A phenylalanine on one of the target's helices sat in the middle of this site, with hydrophobic side chains around it and charged loops at the edges. The target was an ankyrin repeat domain-containing protein from Enterobacterales, and the binder was a nanobody. Every structure and outcome here was computed rather than measured, so treat the effects as plausible but untested predictions.

Target sequence: MKKLIILFIMLFSALPMQGCEKKMNYEAKNYFKGKNLEVAKIISDGDRNLLKKEISAMSKMELNLKAKEDMTLLFWAILNSMDDNATPERLNIITDLVKAGADPLQPRDKGKSSPAEFVMKASRGVWIRAMLDGGLNPNAKDRTYNEPIVFESRYAPNNDSLKVMLDYGVDKNIKNSLGQTLLMSAFLSSSFEQVKLLLEKGAEPNPVDDSGLSMITIVNREIKDSKEGSEYNSECKVILALMKEHGAG

Starting nanobody: QVQLQESGGGLVQAGGSLRLSCAASGSTLSDMMVGWYRQAPGKEREQVAGIFRRFFIHYADSVKGRFTISRDNDTVYLQMNSLKPEDTAVYYCAANKDPFNFREDDMDYWGQGTQVTVSS

Co-folded model of the target and the binder:
Amino acid sequence: MKKLIILFIMLFSALPMQGCEKKMNYEAKNYFKGKNLEVAKIISDGDRNLLKKEISAMSKMELNLKAKEDMTLLFWAILNSMDDNATPERLNIITDLVKAGADPLQPRDKGKSSPAEFVMKASRGVWIRAMLDGGLNPNAKDRTYNEPIVFESRYAPNNDSLKVMLDYGVDKNIKNSLGQTLLMSAFLSSSFEQVKLLLEKGAEPNPVDDSGLSMITIVNREIKDSKEGSEYNSECKVILALMKEHGAG
Amino acid sequence: QVQLQESGGGLVQAGGSLRLSCAASGSTLSDMMVGWYRQAPGKEREQVAGIFRRFFIHYADSVKGRFTISRDNDTVYLQMNSLKPEDTAVYYCAANKDPFNFREDDMDYWGQGTQVTVSS
Repeated sequence: MKKLIILFIMLFSALPMQGCEKKMNYEAKNYFKGKNLEVAKIISDGDRNLLKKEISAMSKMELNLKAKEDMTLLFWAILNSMDDNATPERLNIITDLVKAGADPLQPRDKGKSSPAEFVMKASRGVWIRAMLDGGLNPNAKDRTYNEPIVFESRYAPNNDSLKVMLDYGVDKNIKNSLGQTLLMSAFLSSSFEQVKLLLEKGAEPNPVDDSGLSMITIVNREIKDSKEGSEYNSECKVILALMKEHGAG
Repeated sequence: QVQLQESGGGLVQAGGSLRLSCAASGSTLSDMMVGWYRQAPGKEREQVAGIFRRFFIHYADSVKGRFTISRDNDTVYLQMNSLKPEDTAVYYCAANKDPFNFREDDMDYWGQGTQVTVSS
């Protein structure tokens, strides 16, 4: 009796008070057919053990099949792990899919983001971590433009995904197609907290892009051309001092 | 079917702030990617920010740190701080049924736009 009462109380007290599990517009039948519909329903249920069994028999072609609206099993797993559904079980399903051959860099039609690029822009690093645990190379480049996926962190509202990439050993000095490092790119976008983080983590403090333009030149120009005493001018002076502290110029 | 209406535009001095709102009629925005776009005179339209749900938010390089996109279920907001003359543009709200489309592709629905003018 006491054990049953305790279990009953714990079950009721553990029930969510808010309607956290909703989103009727995202039903698997609206996107997938055949075998992939069965697998997508397993992903929706969050049944990791059954998923691992089912995907072990699937080819990489089947795992990466594009359904209606360019939905894939990997994107489906991301969608089903959003918001309050970012549980260890559902994040591990993403890892399992990547391990089995679901491609986090798979191009979408018309320049739409790959799964890895999409999650790099998130305000939490749990999704990119799940892909990295699945075997995604932190130095990977997108397959459409050959740009390092870590540059998508510039569009994120914070540095959480970037911190995860750094923890997994991304090349701190990897260059985009303009020869810019992420440090230089972050300064040009006024992402000053990202600049400070990259310097703290040992990024090259005075990169030079493909046009021969150095970051120290850009920063000095911004100090000269901005209003003395402004917040922007003061931030640029802080950045210059940090760059010099870390070995620039 | 879905109709988007922007509001909150106007004239502001450099360094000032404005808050834009985007509301939908005929449907809900809660399961759509919603973006703000802008077009300055003589320039191509560019993405400013996008949001899906709570945790998938992104910004253009030119506005990161100054602009904040946010939402309740049916209304999406763009808080614009530290405005500069180069922010002068018509600002458009747009929505896409494909929640994974954050790029400058054809959006499913567009608002009519709201003028933002930043004076020196």

Numbering runs sequentially along each chain, without an antibody scheme. Each design was made from, and compared with, the best one so far, called the reference.

The first design carried Ile57→Thr in CDR2, where the isoleucine had rested against the target's Pro157. It was predicted to bind worse and was dropped. No reliable pose emerged, so it is only a guess that a hydroxyl was unwelcome beside the nonpolar proline ring.

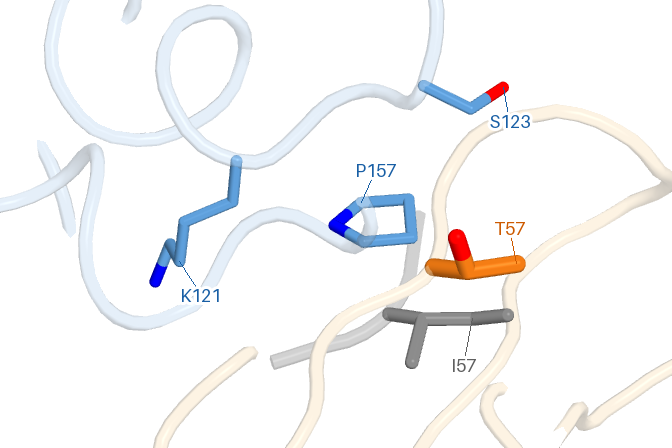
Ile57→Thr, with the old side chain in gray, the new one in orange and the target's Lys121, Ser123 and Pro157 in blue. The close-ups each come from a single predicted structure, whose polar contacts are dashed; the text follows the consensus of the predictions, so the two can differ.

Next came Phe52→Leu/Pro99→Tyr/Phe102→Pro. In CDR2, Phe52 had touched the target's Leu79 and Met82, while in CDR3, Pro99 had met target Tyr26 and Phe102 had met target Phe118 and Lys121. The modelled interaction got weaker, leaving the start as the reference. The binder could not be placed with confidence. Removing one proline and adding another may have reshaped CDR3, but the mutations were not separated.

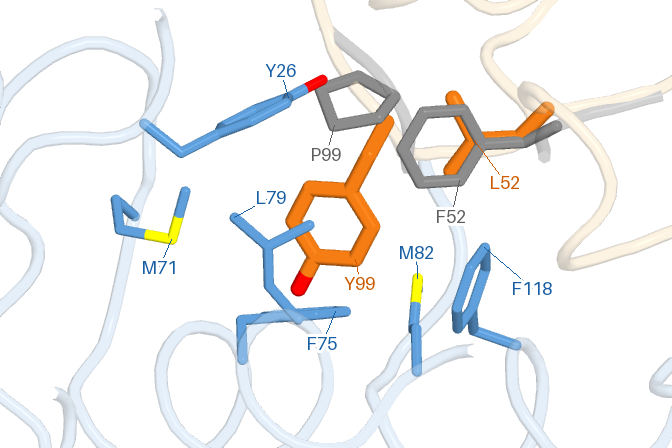
Pro99→Tyr and Phe52→Leu laid onto the earlier pose, near target Tyr26, Leu79, Met82 and Phe118.

Phe52→Leu/Arg53→Ser/Arg54→Lys changed consecutive CDR2 residues. Phe52 had lain on the target's Leu79 and Met82, and the arginines had formed salt bridges with its Asp83 and Asp84, respectively. This design was predicted to bind better and became the reference.

In a shifted pose, Leu52 touched target Met82 and Phe118, Ser53 hydrogen-bonded to Asp83, and Lys54 leaned on Asp83 while keeping the bridge to Asp84. Binder Pro99 gained target Leu79, and binder Phe102 lost Phe118. Smaller side chains may have let CDR2 settle against the acidic loop, though the credit belongs to the set.

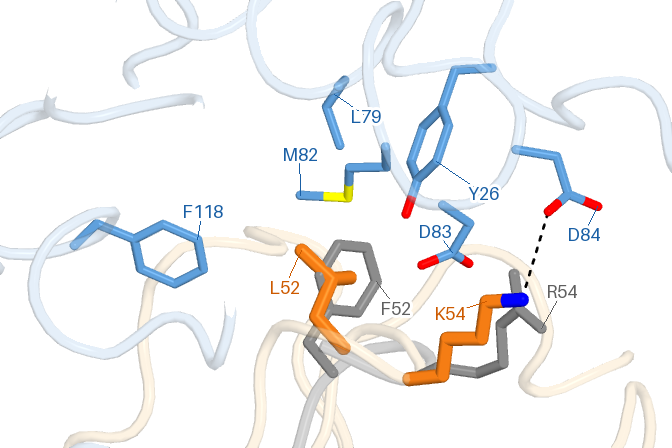
Phe52→Leu and Arg54→Lys with target Leu79, Met82, Asp83, Asp84 and Phe118.

Ser30→Thr altered a CDR1 serine that had hydrogen-bonded to the target's Asn25. Predicted binding stayed about the same, and the serine was retained. Thr30 only grazed target Lys23, and the pose moved. Binder Phe100 reached target Arg108, while Leu52 and Arg103 lost a contact with target Phe118 and a hydrogen bond to target Lys110, respectively. Gains and losses may have cancelled.

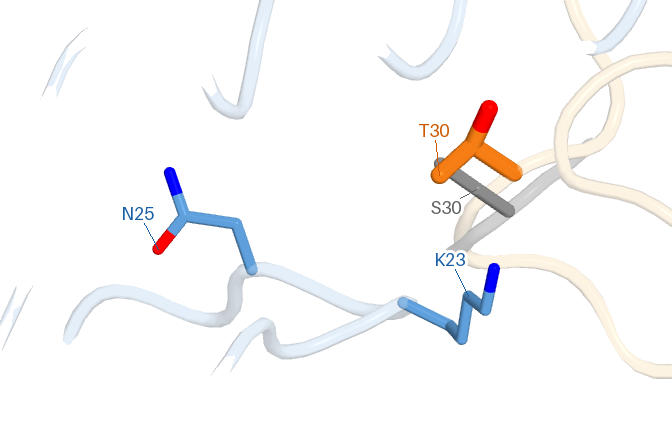
Ser30→Thr beside target Lys23 and Asn25.

Asp31→Ser/Phe56→Leu/Tyr59→Ser spanned CDR1 and CDR2. Asp31 had touched the target's Tyr26 and made a backbone hydrogen bond to it, while Tyr59 had no steady partner in this reference. Phe56 had occupied a pocket formed by target Met82, Phe118, Val119, Ala122 and Trp127. The modelled interaction became far weaker, and the set was discarded. There was no trustworthy pose. Leucine might have underfilled the pocket, but either serine could have contributed.

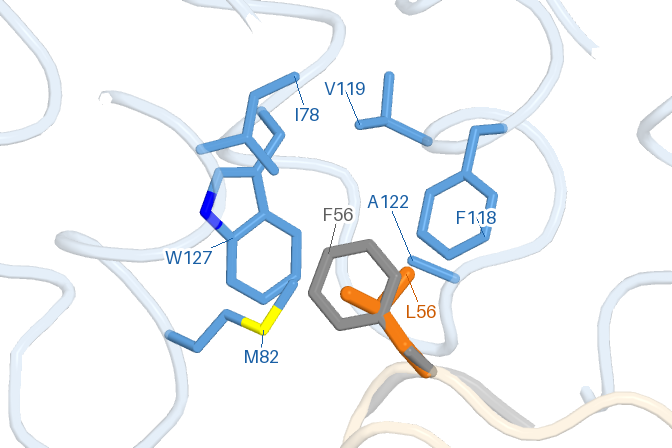
Phe56→Leu among target Ile78, Met82, Phe118, Val119, Ala122 and Trp127.

Another design combined Ser30→Ile/Asp31→Asn/Arg103→Ile. Ser30 and Asp31 had engaged the target's Asn25 and Tyr26, and Arg103 in CDR3 had hydrogen-bonded to the backbone of its Lys110. The modelled interaction got stronger, so all three were carried forward.

Ile30 now lay against target Lys22 and Met24, Asn31 kept the Tyr26 contacts and added a hydrogen bond to the Asn25 backbone, and Ile103 touched target Gly111. Binder Phe100 gained target Arg108, Phe102 replaced Leu52 against target Phe118, and CDR3 lost its contacts with target Lys112. Added hydrophobic contact and one less positive charge beside a basic loop are both reasonable explanations.

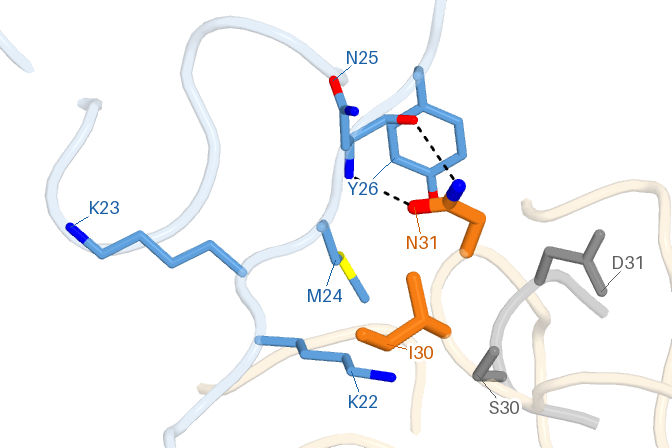
Asp31→Asn and Ser30→Ile along the target stretch from Lys22 to Tyr26.

Asp106→Phe replaced a CDR3 residue that had only brushed the target's Gly111. Predicted binding was essentially unchanged, and the reference stood. The new ring did reach target Lys110, but contact with a flexible lysine at the rim probably offered little.

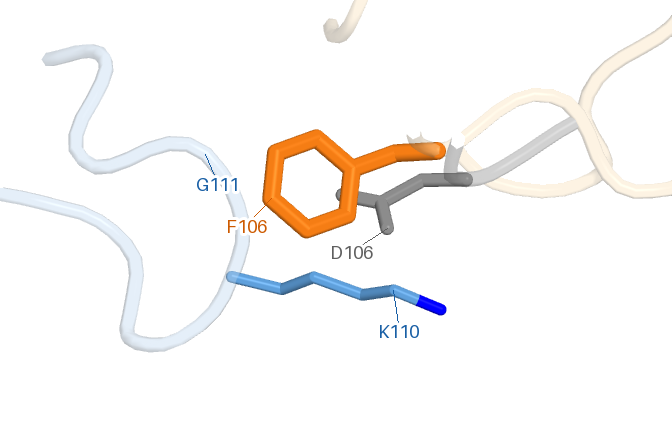
Asp106→Phe near target Lys110 and Gly111.

Phe55→Pro/Phe56→Tyr/Ile103→Gln followed. Phe55 had lain against the target's Asp83, Arg124 and Trp127, with backbone hydrogen bonds to Asp83 and Ser123. Phe56 had filled the hydrophobic pocket, and Ile103 had touched target Gly111. The design was predicted to bind far worse and was set aside, with no dependable pose. Proline lacks both an aromatic ring and a backbone NH, and tyrosine brings a hydroxyl into nonpolar surroundings. Either could have hurt, as could the glutamine.

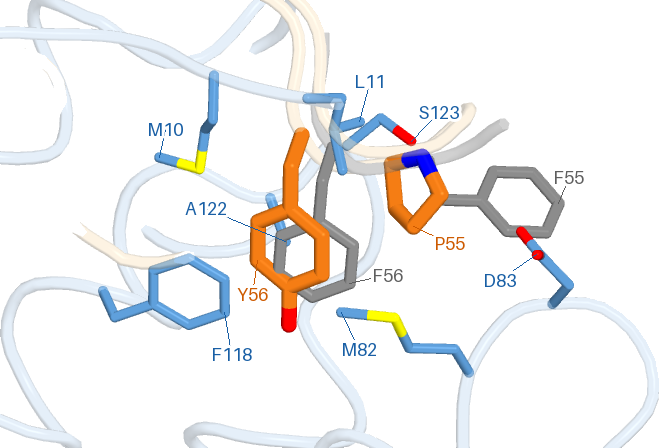
Phe56→Tyr and Phe55→Pro with target residues including Met82, Asp83, Phe118, Ala122 and Ser123.

Ile57→Ala shortened a side chain that by now only skimmed the target's Lys121 and Pro157. It was predicted to bind better and became the reference. Alanine made the same faint contacts, and binder Lys54 lost its salt bridge to target Asp84, so the contacts do not explain the gain. Since threonine had fared worse, albeit in the starting design, the position may prefer a small, unbranched residue.

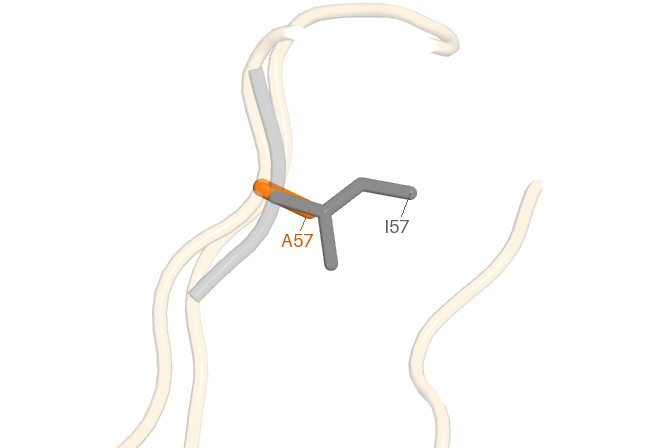
Ile57→Ala, with no target residue close enough to be drawn.

Asp105→Glu lengthened a CDR3 side chain that had no lasting contact with the target. The modelled interaction held about level, and the mutation was not kept. Glutamate found no partner either, as might be expected for a conservative swap away from the interface.

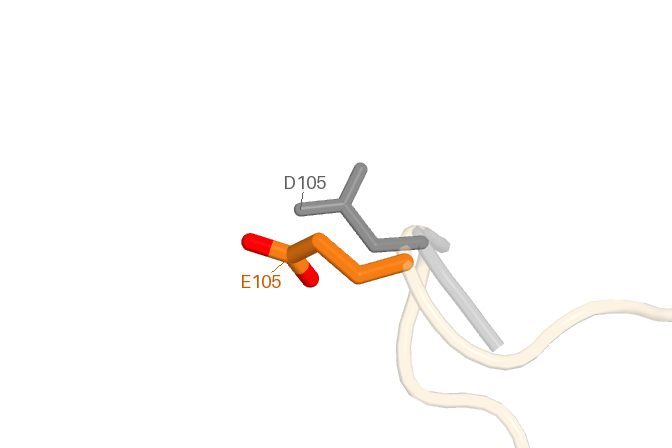
Asp105→Glu, with no target residue in drawing range.

Ser53→Met/Tyr59→Leu/Asp98→Trp altered three contacting residues. Ser53 had hydrogen-bonded to the target's Asp83, Tyr59 had rested on its Pro157, and Asp98 in CDR3 had formed a salt bridge with its Arg108. Predicted binding was far worse, and none was retained. No confident placement was found. Trading two small polar partners of charged residues for bulky hydrophobic ones was a plausible cause, though the leucine cannot be cleared.

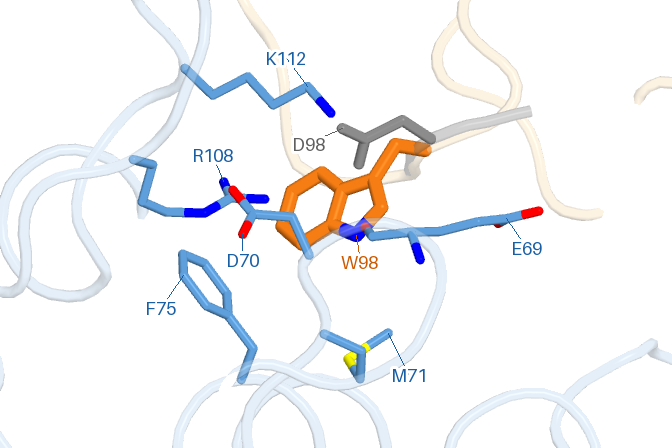
Asp98→Trp near target Glu69, Met71, Phe75, Arg108 and Lys112.

Phe56→Tyr was then made alone, in the pocket lined by the target's Met82, Phe118, Val119, Ala122 and Trp127. The modelled interaction got far weaker, so phenylalanine stayed.

The tyrosine hydrogen-bonded to the backbone of target Phe118 and touched Lys121, but lost Val119 and Trp127 as the pose shifted. New CDR3 contacts with target Lys112 did not compensate. The hydroxyl apparently kept the ring from seating properly, and a new hydrogen bond need not repay lost hydrophobic packing. This mutation alone could have accounted for the earlier result with Phe55→Pro/Phe56→Tyr/Ile103→Gln.

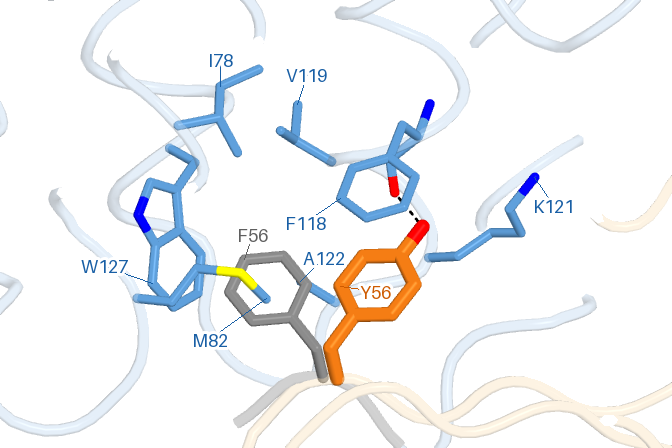
Phe56→Tyr with target Met82, Phe118, Val119, Lys121, Ala122 and Trp127.

Ile30→Val/Asp98→Glu/Phe100→Tyr grouped three chemically conservative swaps. Ile30 had touched the target's Met24, Asp98 had paired with its Arg108, and Phe100 had nestled among its Met71, Phe75, Leu79, Arg108 and Phe118. This design was predicted to bind far worse and was dropped.

Val30 touched target Lys22 instead. Glu98 lost the salt bridge and, although hydrogen-bonded to target Tyr31, sat near the like charge of target Glu69. Tyr100 bonded to the Glu69 backbone but left Leu79 and Phe118. That resembled the tyrosine at position 56, but the lost charge pair may have mattered as much.

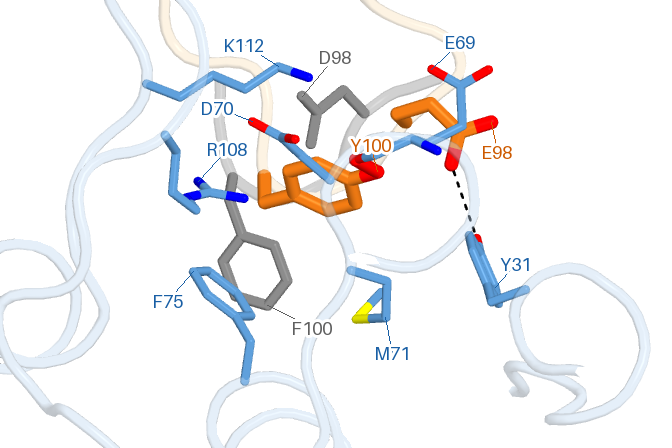
Phe100→Tyr and Asp98→Glu with target Tyr31, Glu69, Met71, Phe75 and Arg108.

Met33→Ala/Asp105→Glu changed a CDR1 methionine that had just reached the target's Phe118, along with the contact-free CDR3 aspartate. The modelled interaction strengthened, making this the reference. Neither new residue touched the target steadily. Binder Ser53 gained target Met24, while Asp98 came near the like-charged target Glu69. Because Asp105→Glu alone had been neutral, the alanine was probably responsible, perhaps by giving neighbouring loops room to settle.

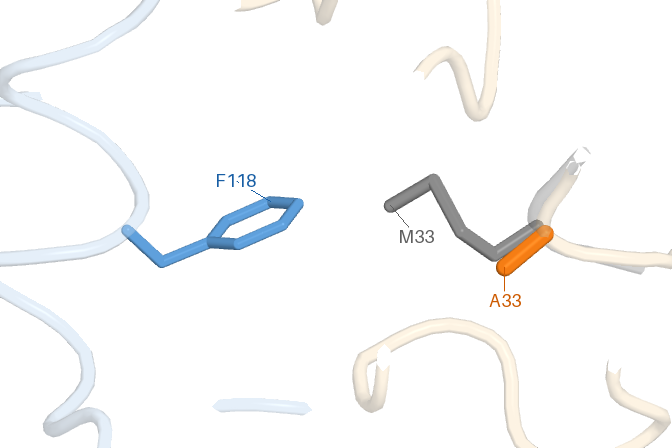
Met33→Ala beside target Phe118.

Ser53→Gly removed the side chain that had touched the target's Met24 and hydrogen-bonded to its Asp83. The design was predicted to bind worse, and serine remained. Glycine made only glancing contact with target Met24, Met82 and Asp83. Binder Lys54 gained salt bridges to target Glu21 and Asp84, but the lost hydrogen bond and a looser backbone presumably outweighed them.

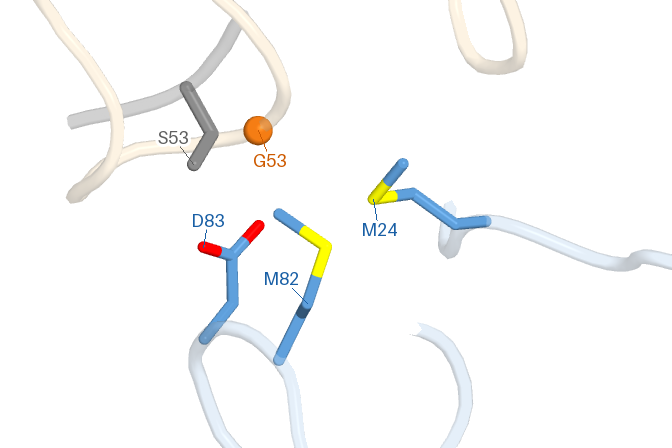
Ser53→Gly with target Met24, Met82 and Asp83.

The best design overall was therefore the one that added Met33→Ala/Asp105→Glu. It was predicted to bind far better than the start, with a confidently modelled interface. In full, it carried Ser30→Ile/Asp31→Asn/Met33→Ala/Phe52→Leu/Arg53→Ser/Arg54→Lys/Ile57→Ala/Arg103→Ile/Asp105→Glu.

Final nanobody: QVQLQESGGGLVQAGGSLRLSCAASGSTLINMAVGWYRQAPGKEREQVAGILSKFFAHYADSVKGRFTISRDNDTVYLQMNSLKPEDTAVYYCAANKDPFNFIEEDMDYWGQGTQVTVSS

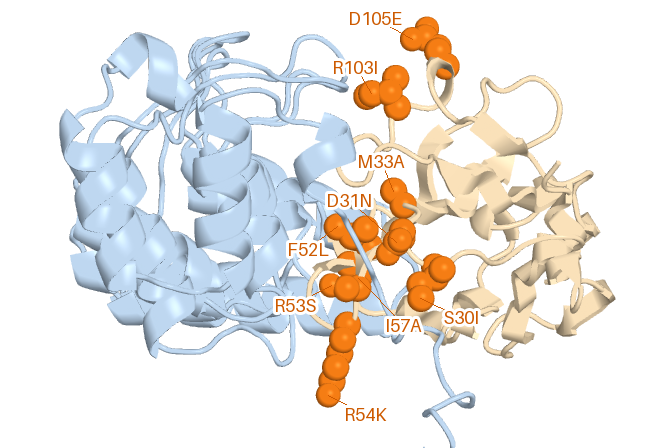
The final complex, with the target in pale blue, the binder in pale orange and side chains that differ from the start as orange spheres.

For this target, the predictions favored a core of binder phenylalanines. Phe56, in the pocket between target Met82, Phe118 and Trp127, had the clearest support. Phe55 against target Trp127 and Phe100 against target Phe75 and Leu79 also looked important, though they were only changed in combinations. Around them, the models favored short polar partners for target charges, namely Ser53 for Asp83 and, less certainly, Asp98 for Arg108. The unmutated framework residues Asp61 and Lys64 also engaged target Arg154.

At the edges, the predictions favored alanine at binder position 57 and probably 33, and Ile30, Asn31 and Ile103 as a group. They argued against a hydroxyl in the Phe56 pocket, glycine at 53 and threonine at 57, and more tentatively against tyrosine at 100 or a larger residue at 98. Extra hydrogen bonds or salt bridges did not rescue designs that disturbed the pocket or gave up Ser53.